# Mutating a minibinder against gluconokinase

The target, gluconokinase: MSVRIVVMGPSGSGKSTVGAFLAGSLGARFIDGDDLHPRENVRKMAAGVPLDDADRQPWLRVVGEILQSEERIVVACSALRRVYRDVIRGEAPDTFFAELAIDRAVLEERMRLRVDHFMPAALLDSQLQTLESLEADEEGIRVDAAADVRTASALIAAAVGER

The starting 65-residue minibinder: MDEEKEVLRFFRSFVRWVESRPGGDREVAEIVRDKFEAAPDPESKKKLLIKWIKFFFLNFDFPFD

Predicted structure:
Amino acid sequence: MSVRIVVMGPSGSGKSTVGAFLAGSLGARFIDGDDLHPRENVRKMAAGVPLDDADRQPWLRVVGEILQSEERIVVACSALRRVYRDVIRGEAPDTFFAELAIDRAVLEERMRLRVDHFMPAALLDSQLQTLESLEADEEGIRVDAAADVRTASALIAAAVGER
Amino acid sequence: MDEEKEVLRFFRSFVRWVESRPGGDREVAEIVRDKFEAAPDPESKKKLLIKWIKFFFLNFDFPFD
């Protein structure tokens, strides 16, 4: 039985931590989706040039391709908008999305501990405004990102096992 | 406030993130270093880093040590 999971959510929600723990508990491969960006996207970001959706599409396609190539895999990928998740599903139709739901105040506190002088409120608002939570017709679960990693991982694993 | 120290810490974390990309992007990391060093004062360096942080949040988790 294949197990293909994307752990999604805004930056700072704990995607990589939860995803790595979950993959270990499931005997699955873990990949950080940020490692799958083509070199052109890394170069744009390093030059201070924002990515657009045309830049994201080949990256999201690779995420889907890698999910489909493995029997048991967890990928951490922000996947904030439904259209991004649709690109992934186009390559890997049985992907289960685990959304790490996080209150703005919790996210703000986490990010202040890391980039205190560089995290204006507008950046947090932009991420949360971009976020399109999982819809009812999408295979997935929303879990509280404030829960400890073990608890969040267990909820995701249980939801995947019940499908 | 020790902003210059925090700017340098984030800059080093960002450069390490660039270098850690698949394929070892040392040439891209040199571009990042050159842009940072070419910025004429601490405020300009800070603005450049805020610009990088702003664009990461849509596609990447934040890199730090």

The site combines nonpolar and charged surfaces. On one side, the binder's second and third helices meet the target from Val42 to Leu51, near target Asp34, Asp35, Arg39 and Arg43. On another, its first and third helices meet a patch around target Val115, Phe118 and Leu123. The binder's tail reaches target Ser11, Gly12 and Lys15.

All structures here, and all gains, losses and ties in binding, are computed rather than measured. Each mutant is made from and compared with the parent sequence, meaning the best binder design so far.

## 1. p.Asp61Glu

For p.Asp61Glu, the predicted binding verdict is neutral. Both acids form a salt bridge with target Lys15 and hydrogen bonds with target Gly12 and Asp34. The longer glutamate also touches target Ser11, but the preserved charge probably matters more than reach. The parent sequence keeps Asp61.

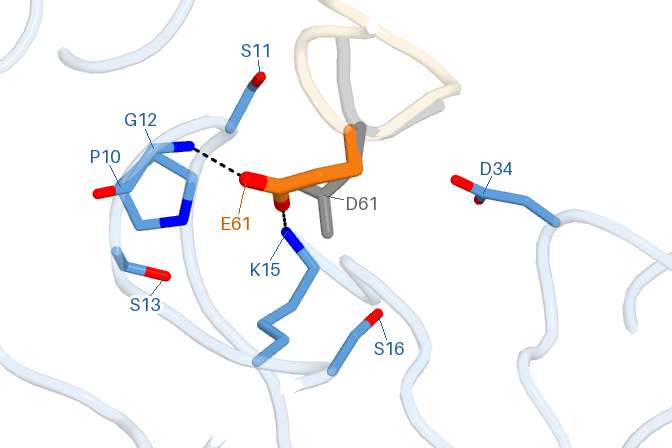
The p.Asp61Glu site, with the old side chain gray, the new one orange, and target residues including Ser11, Gly12, Lys15 and Asp34 blue. Only one of the repeated predictions is pictured each time, with dashes for its possible hydrogen bonds; a bond that most other predictions lack is treated as absent in the text.

## 2. p.Phe10Arg

The p.Phe10Arg mutant is expected to bind more avidly than the parent sequence. In the binder's first helix, phenylalanine rests against target Val115 and Phe118. Arginine keeps the Phe118 contact and adds a salt bridge to target Asp116, suggesting that a long stem with a charged tip suits this edge of the patch. Arg10 is carried forward.

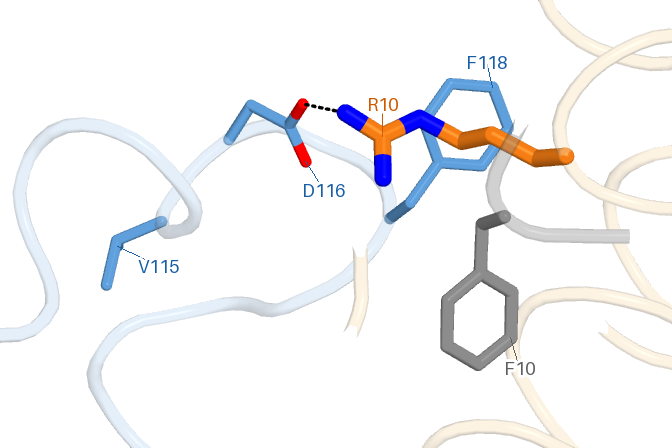
The p.Phe10Arg site with target Val115, Asp116 and Phe118.

## 3. p.Asp25His

In the model, the p.Asp25His variant engages the target about as strongly as the parent sequence. This binder loop position trades a salt bridge with target Arg39 for a glancing contact with target Val42, so the bridge seems to contribute little. Asp25 stays.

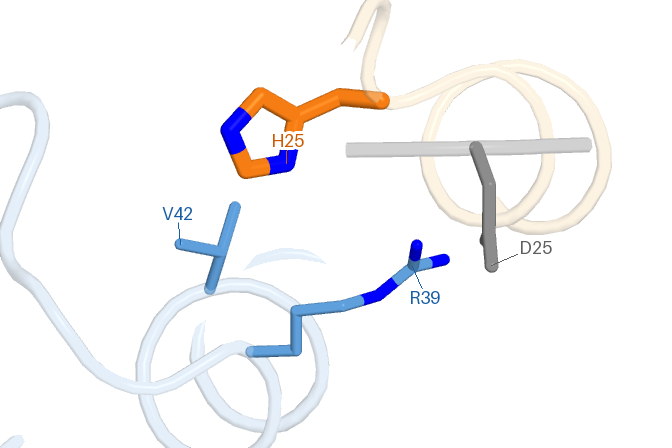
The p.Asp25His site with target Arg39 and Val42.

## 4. p.Glu3Gln and p.Phe60Asp

Together, p.Glu3Gln and p.Phe60Asp are predicted to make a far looser binder. In the parent sequence, Glu3 has no lasting target contact, while Phe60 lies against target Asp34, His37 and Met45. The mutant cannot be placed reliably. Replacing a nonpolar ring with an acid beside target Asp34 is a plausible cause, although neither mutation is tested alone. Both are dropped.

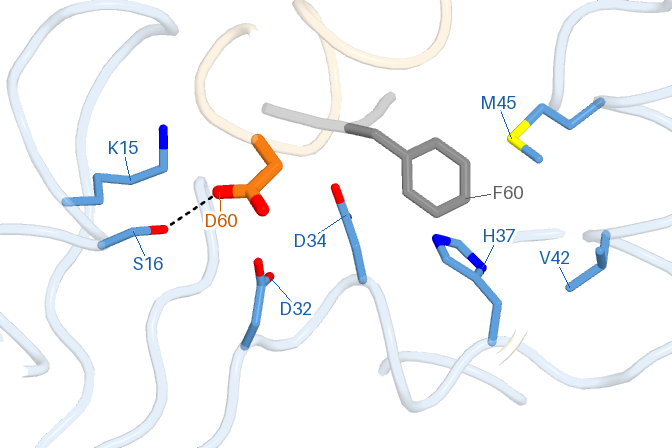
The p.Phe60Asp site with target residues including Asp34, His37, Val42 and Met45.

## 5. p.Ile31Glu

The p.Ile31Glu variant is expected to lose affinity. Ile31, in the binder's second helix, touches target Ala46, and the mutant's placement is uncertain. An alanine methyl group probably offers a carboxylate nothing in return for the water it must shed. Ile31 stays.

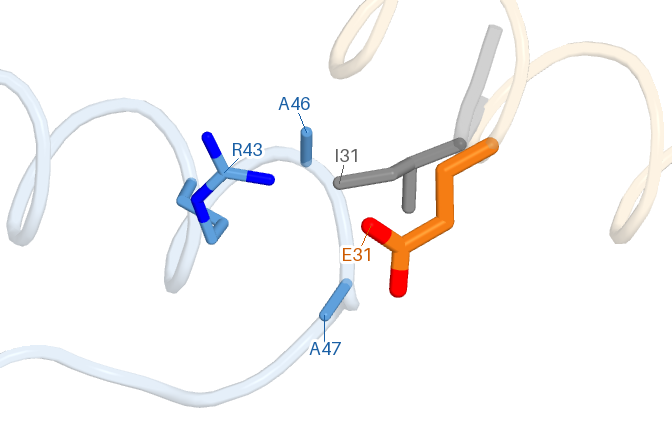
The p.Ile31Glu site with target Arg43, Ala46 and Ala47.

## 6. p.Lys35Ile and p.Leu49Lys

Here p.Lys35Ile and p.Leu49Lys sharply lower predicted binding. Binder Lys35 normally meets target Ala47, and binder Leu49 meets target Phe118. No dependable arrangement emerges for the mutant. A charge may disrupt the nonpolar packing at Phe118, but the two effects cannot be separated. Neither mutation is kept.

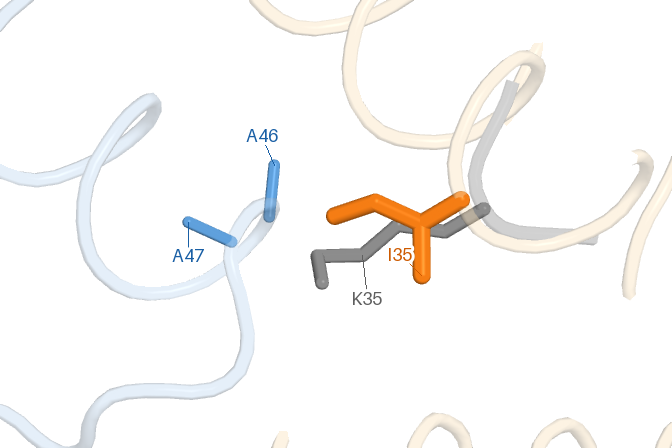
The p.Lys35Ile site with target Ala46 and Ala47, with the mutant overlaid on the parent's pose.

## 7. p.Glu27Phe

For p.Glu27Phe, the computed verdict is strongly unfavorable. Glu27, in the binder's second helix, forms a salt bridge with target Arg43. Phenylalanine both removes the charge and adds a bulky ring, which may fit poorly at this polar edge. With no trustworthy model of the complex, that remains an inference. Glu27 stays.

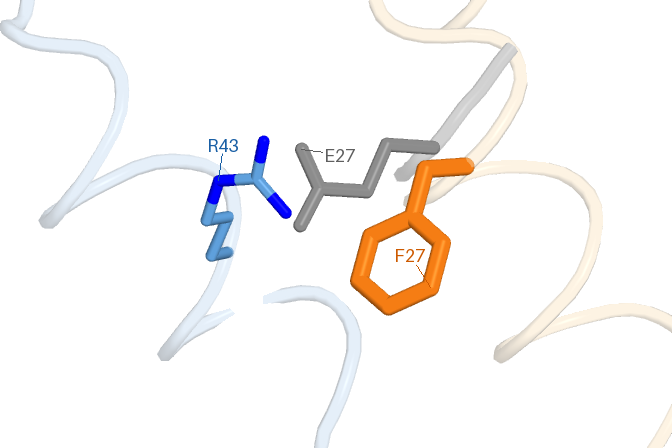
The p.Glu27Phe site with target Arg43.

## 8. p.Phe60Met and p.Phe64Pro

The mutant with p.Phe60Met and p.Phe64Pro is predicted to bind more avidly than the parent sequence. Binder Met60 loses a backbone hydrogen bond to target Ser11 but retains target Asp34, His37 and Met45 and adds Val42, perhaps because a flexible chain fits better than a ring. In the tail, position 64 leaves target Met119 and grazes target Arg114. Either change could be responsible, and both are carried forward.

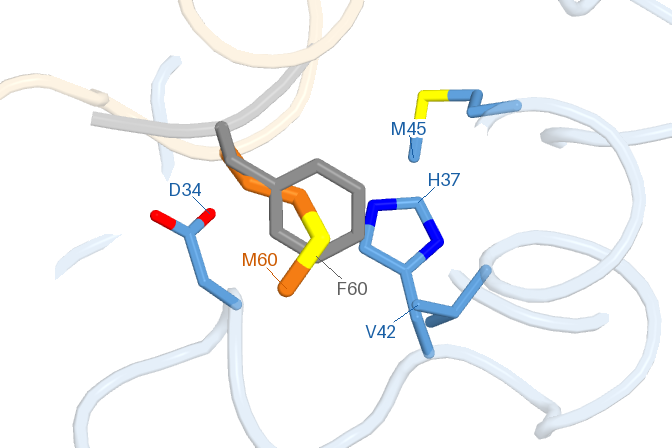
The p.Phe60Met site with target Asp34, His37, Val42 and Met45.

## 9. p.Glu3Asp

As modelled, the p.Glu3Asp variant engages the target about as strongly as the parent sequence. Neither acid makes a persistent target contact from the start of the binder's first helix, which fits the tie. Glu3 stays.

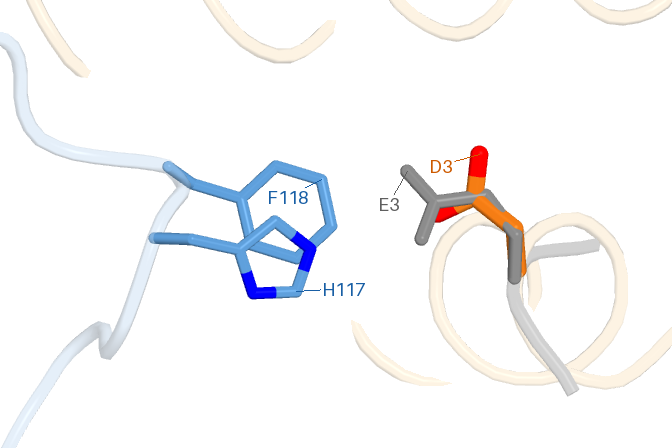
The p.Glu3Asp site with target His117 and Phe118.

## 10. p.Lys54Gln and p.Phe55Leu

Together, p.Lys54Gln and p.Phe55Leu are predicted to make a tighter binder. In the binder's third helix, Gln54 keeps lysine's contact with target Leu123 and adds target Pro120. Binder Leu55 covers target Met45, Gly48, Val49 and Pro50 just as phenylalanine does, so that surface appears not to need a ring. The gain belongs to the pair, and both join the parent sequence.

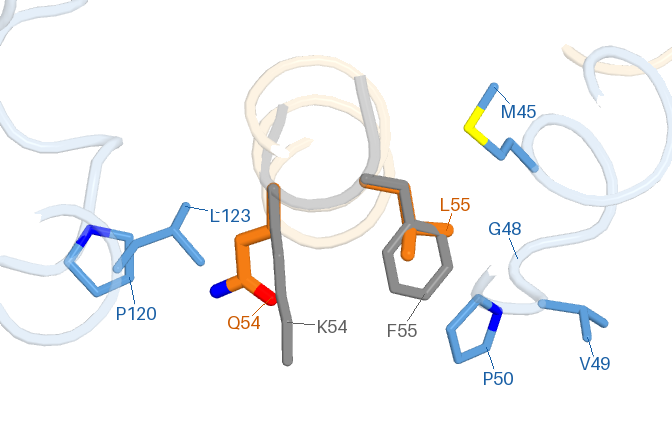
The p.Lys54Gln and p.Phe55Leu sites with target Met45, Gly48, Val49, Pro50, Pro120 and Leu123.

## 11. p.Glu27Gly

The p.Glu27Gly variant is expected to keep roughly the affinity of the parent sequence. Glycine gives up salt bridges to target Arg39 and Arg43, while binder Val28 picks up a contact with Arg43. The bridges therefore look dispensable, and the earlier phenylalanine penalty probably reflects the added ring more than the missing charge. Glu27 stays.

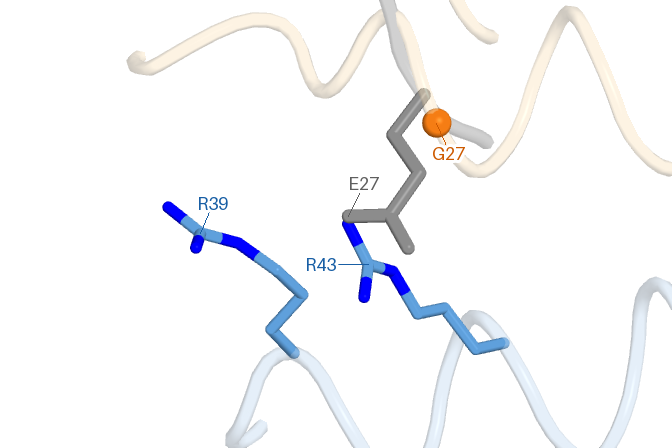
The p.Glu27Gly site with target Arg39 and Arg43.

## 12. p.Arg21Lys

Here p.Arg21Lys keeps predicted binding steady. From a binder loop, arginine pairs with target Asp32 and Asp35, whereas lysine pairs only with Asp35. A positive charge near Asp35 may be all that this position needs to supply. Arg21 stays.

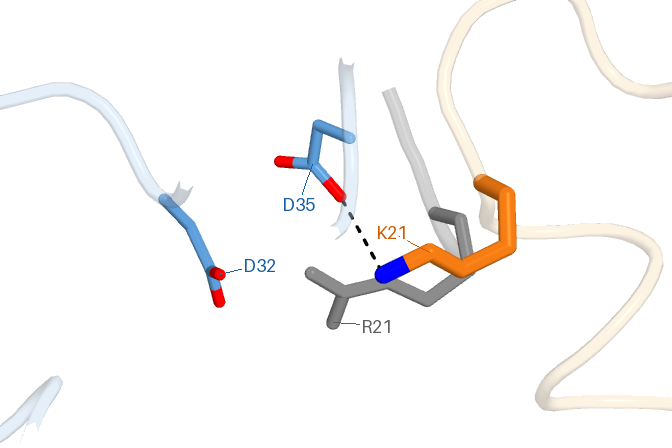
The p.Arg21Lys site with target Asp32 and Asp35.

## 13. p.Leu58Asn and p.Met60Phe

For p.Leu58Asn with p.Met60Phe, the predicted verdict is strongly unfavorable. Binder Leu58 sits against target Leu123 and Gln127, with a backbone hydrogen bond to the latter. Asparagine loses the bond and only brushes that helix. Binder Phe60 resumes its earlier contacts. Since earlier parents tolerate Phe60, lost leucine packing is a reasonable suspect, though the reversion may contribute. Both are dropped.

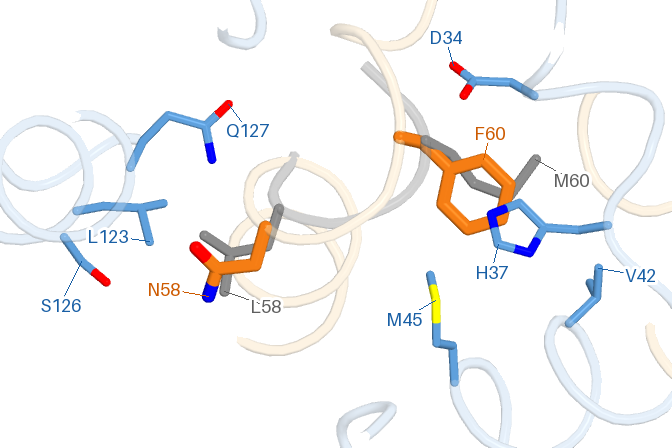
The p.Leu58Asn and p.Met60Phe sites with target residues including Asp34, His37, Met45, Leu123 and Gln127.

## 14. p.Lys47Ala and p.Phe57Ser

The mutant with p.Lys47Ala and p.Phe57Ser is expected to bind much as the parent sequence does. Binder position 47 has no stable target contact in either form. Binder Phe57 touches a broad surface including target Met111, Met119, Leu123 and Leu124, while serine retains only Leu123 and a backbone hydrogen bond to target Ser11. New packing by binder Ile50, Ile53 and Phe56 might compensate, but the contacts do not readily explain the tie. The parent sequence is unchanged.

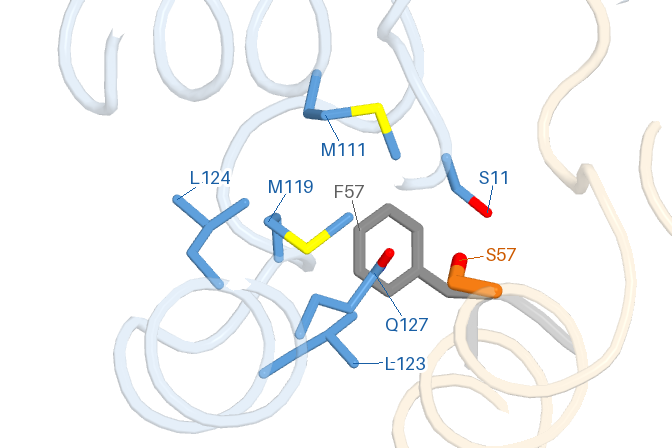
The p.Phe57Ser site with target Ser11, Met111, Met119, Leu123, Leu124 and Gln127.

## 15. p.Asn59Phe

In the model, the p.Asn59Phe variant engages the target less strongly than the parent sequence. Binder Asn59 touches target Met45 and Leu51 and hydrogen-bonds to target Arg56. Phenylalanine extends the packing to target Pro50 and Arg56 but loses that bond, which is apparently worth more than the extra surface. Asn59 stays.

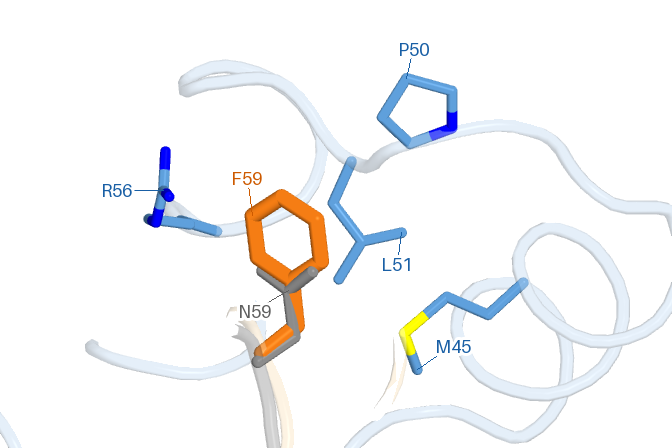
The p.Asn59Phe site with target Met45, Pro50, Leu51 and Arg56.

## 16. p.Pro63Val

The p.Pro63Val mutation is predicted to make a tighter binder. Valine keeps the tail's contacts with target Met111 and Arg114 but loses target Val115, so local packing does not explain the gain. Among shifts elsewhere, binder Arg10 regains its salt bridge to target Asp116, and binder Gln54 hydrogen-bonds to the backbone of target Phe118. Removing proline's backbone constraint may let the binder settle differently. Val63 is carried forward.

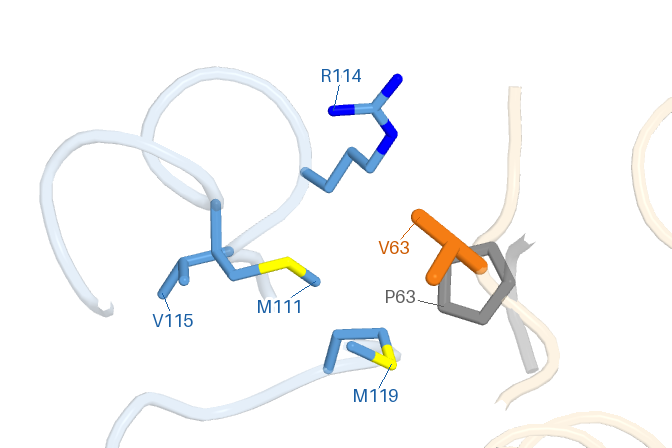
The p.Pro63Val site with target Met111, Arg114, Val115 and Met119.

## 17. p.Glu6Leu, p.Gly24Glu and p.Val28Ala

The variant with p.Glu6Leu, p.Gly24Glu and p.Val28Ala is expected to gain affinity. Binder positions 6 and 24 have no regular partners in the parent sequence. Now Leu6 skims target His117 and Phe118, and Glu24 just reaches target Arg39. Binder Ala28 keeps target Val42 and adds target Arg43, which also gains a salt bridge with binder Asp25. A smaller side chain may let the second helix sit closer, but no mutation can be credited alone. All three are carried forward.

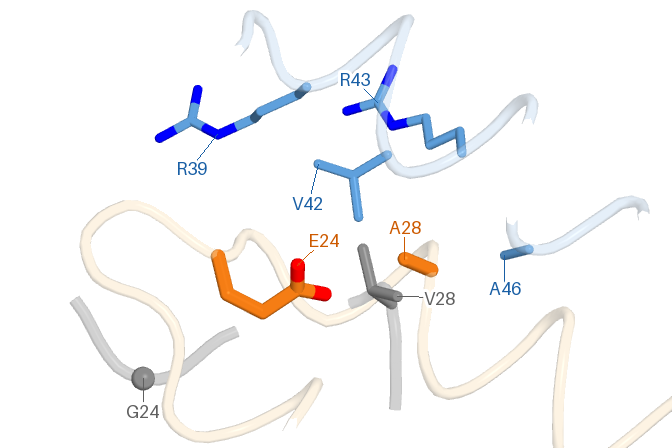
The p.Val28Ala and p.Gly24Glu sites with target Arg39, Val42, Arg43 and Ala46.

## 18. p.Val7Ala, p.Glu24Asn and p.Leu58Gln

Here p.Val7Ala, p.Glu24Asn and p.Leu58Gln keep computed binding steady. Binder Ala7 rests on target Phe118, which valine only grazes, and position 24 loses its faint contact with target Arg39. Binder Gln58 trades leucine's packing for a hydrogen bond to target Ser126 and keeps the backbone bond to target Gln127. A polar residue may thus be tolerated here if it reaches a partner, although the other mutations could mask a cost. None is kept.

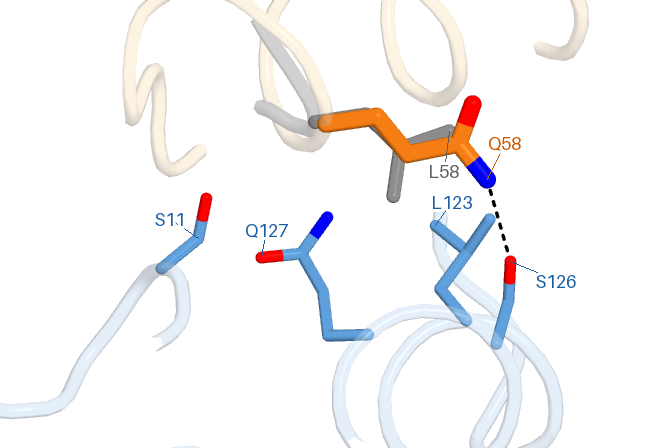
The p.Leu58Gln site with target Ser11, Leu123, Ser126 and Gln127.

## What the predictions favor

The best design overall is mutant 17: MDEEKLVLRRFRSFVRWVESRPGEDREAAEIVRDKFEAAPDPESKKKLLIKWIQLFFLNMDFVPD

It carries p.Glu6Leu, p.Phe10Arg, p.Gly24Glu, p.Val28Ala, p.Lys54Gln, p.Phe55Leu, p.Phe60Met, p.Pro63Val and p.Phe64Pro. It is predicted to bind far better than the starting design, and its interface is modelled with confidence.

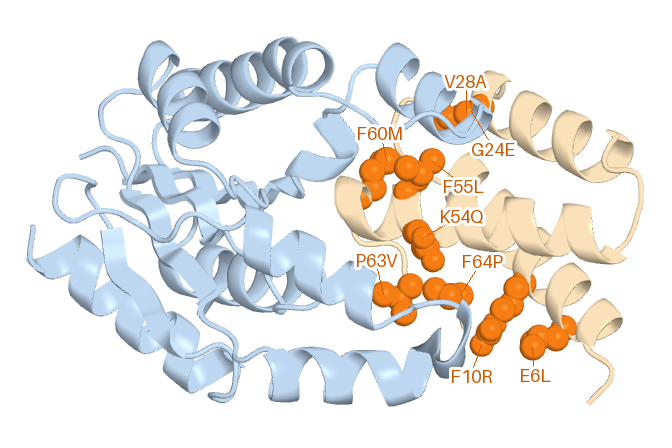
The final complex, with the target pale blue, the binder pale orange, and side chains that differ from the start as orange spheres.

The predictions favor a largely nonpolar face on the binder's second and third helices. Binder Ile31, Trp52, Leu55, Phe56 and Met60 cover the target around Met45 and Ala46, while binder Leu49, Ile50 and Ile53 gather on target Phe118. Binder position 58 appears to suit leucine against target Leu123, or possibly a hydrogen-bonding glutamine. Small Ala28, neutral Gln54, aliphatic Leu55 and flexible Met60 in the binder are favored only as parts of combined changes.

Among polar positions, the models favor binder Asn59 for its bond to target Arg56, and binder Arg10 beside target Phe118, although its salt bridge to target Asp116 is absent from the final model. Either acid at binder position 61 suits target Lys15, and either arginine or lysine at position 21 suits target Asp35. In the binder's tail, valine is preferred to proline at 63.

The predictions argue against a charge at binder position 31, and probably at 49 and 60, against phenylalanine at 27 or 59, and tentatively against asparagine at 58. They also caution against judging a residue by its contacts alone, since the salt bridges at binder positions 25 and 27 can each be removed with little predicted cost.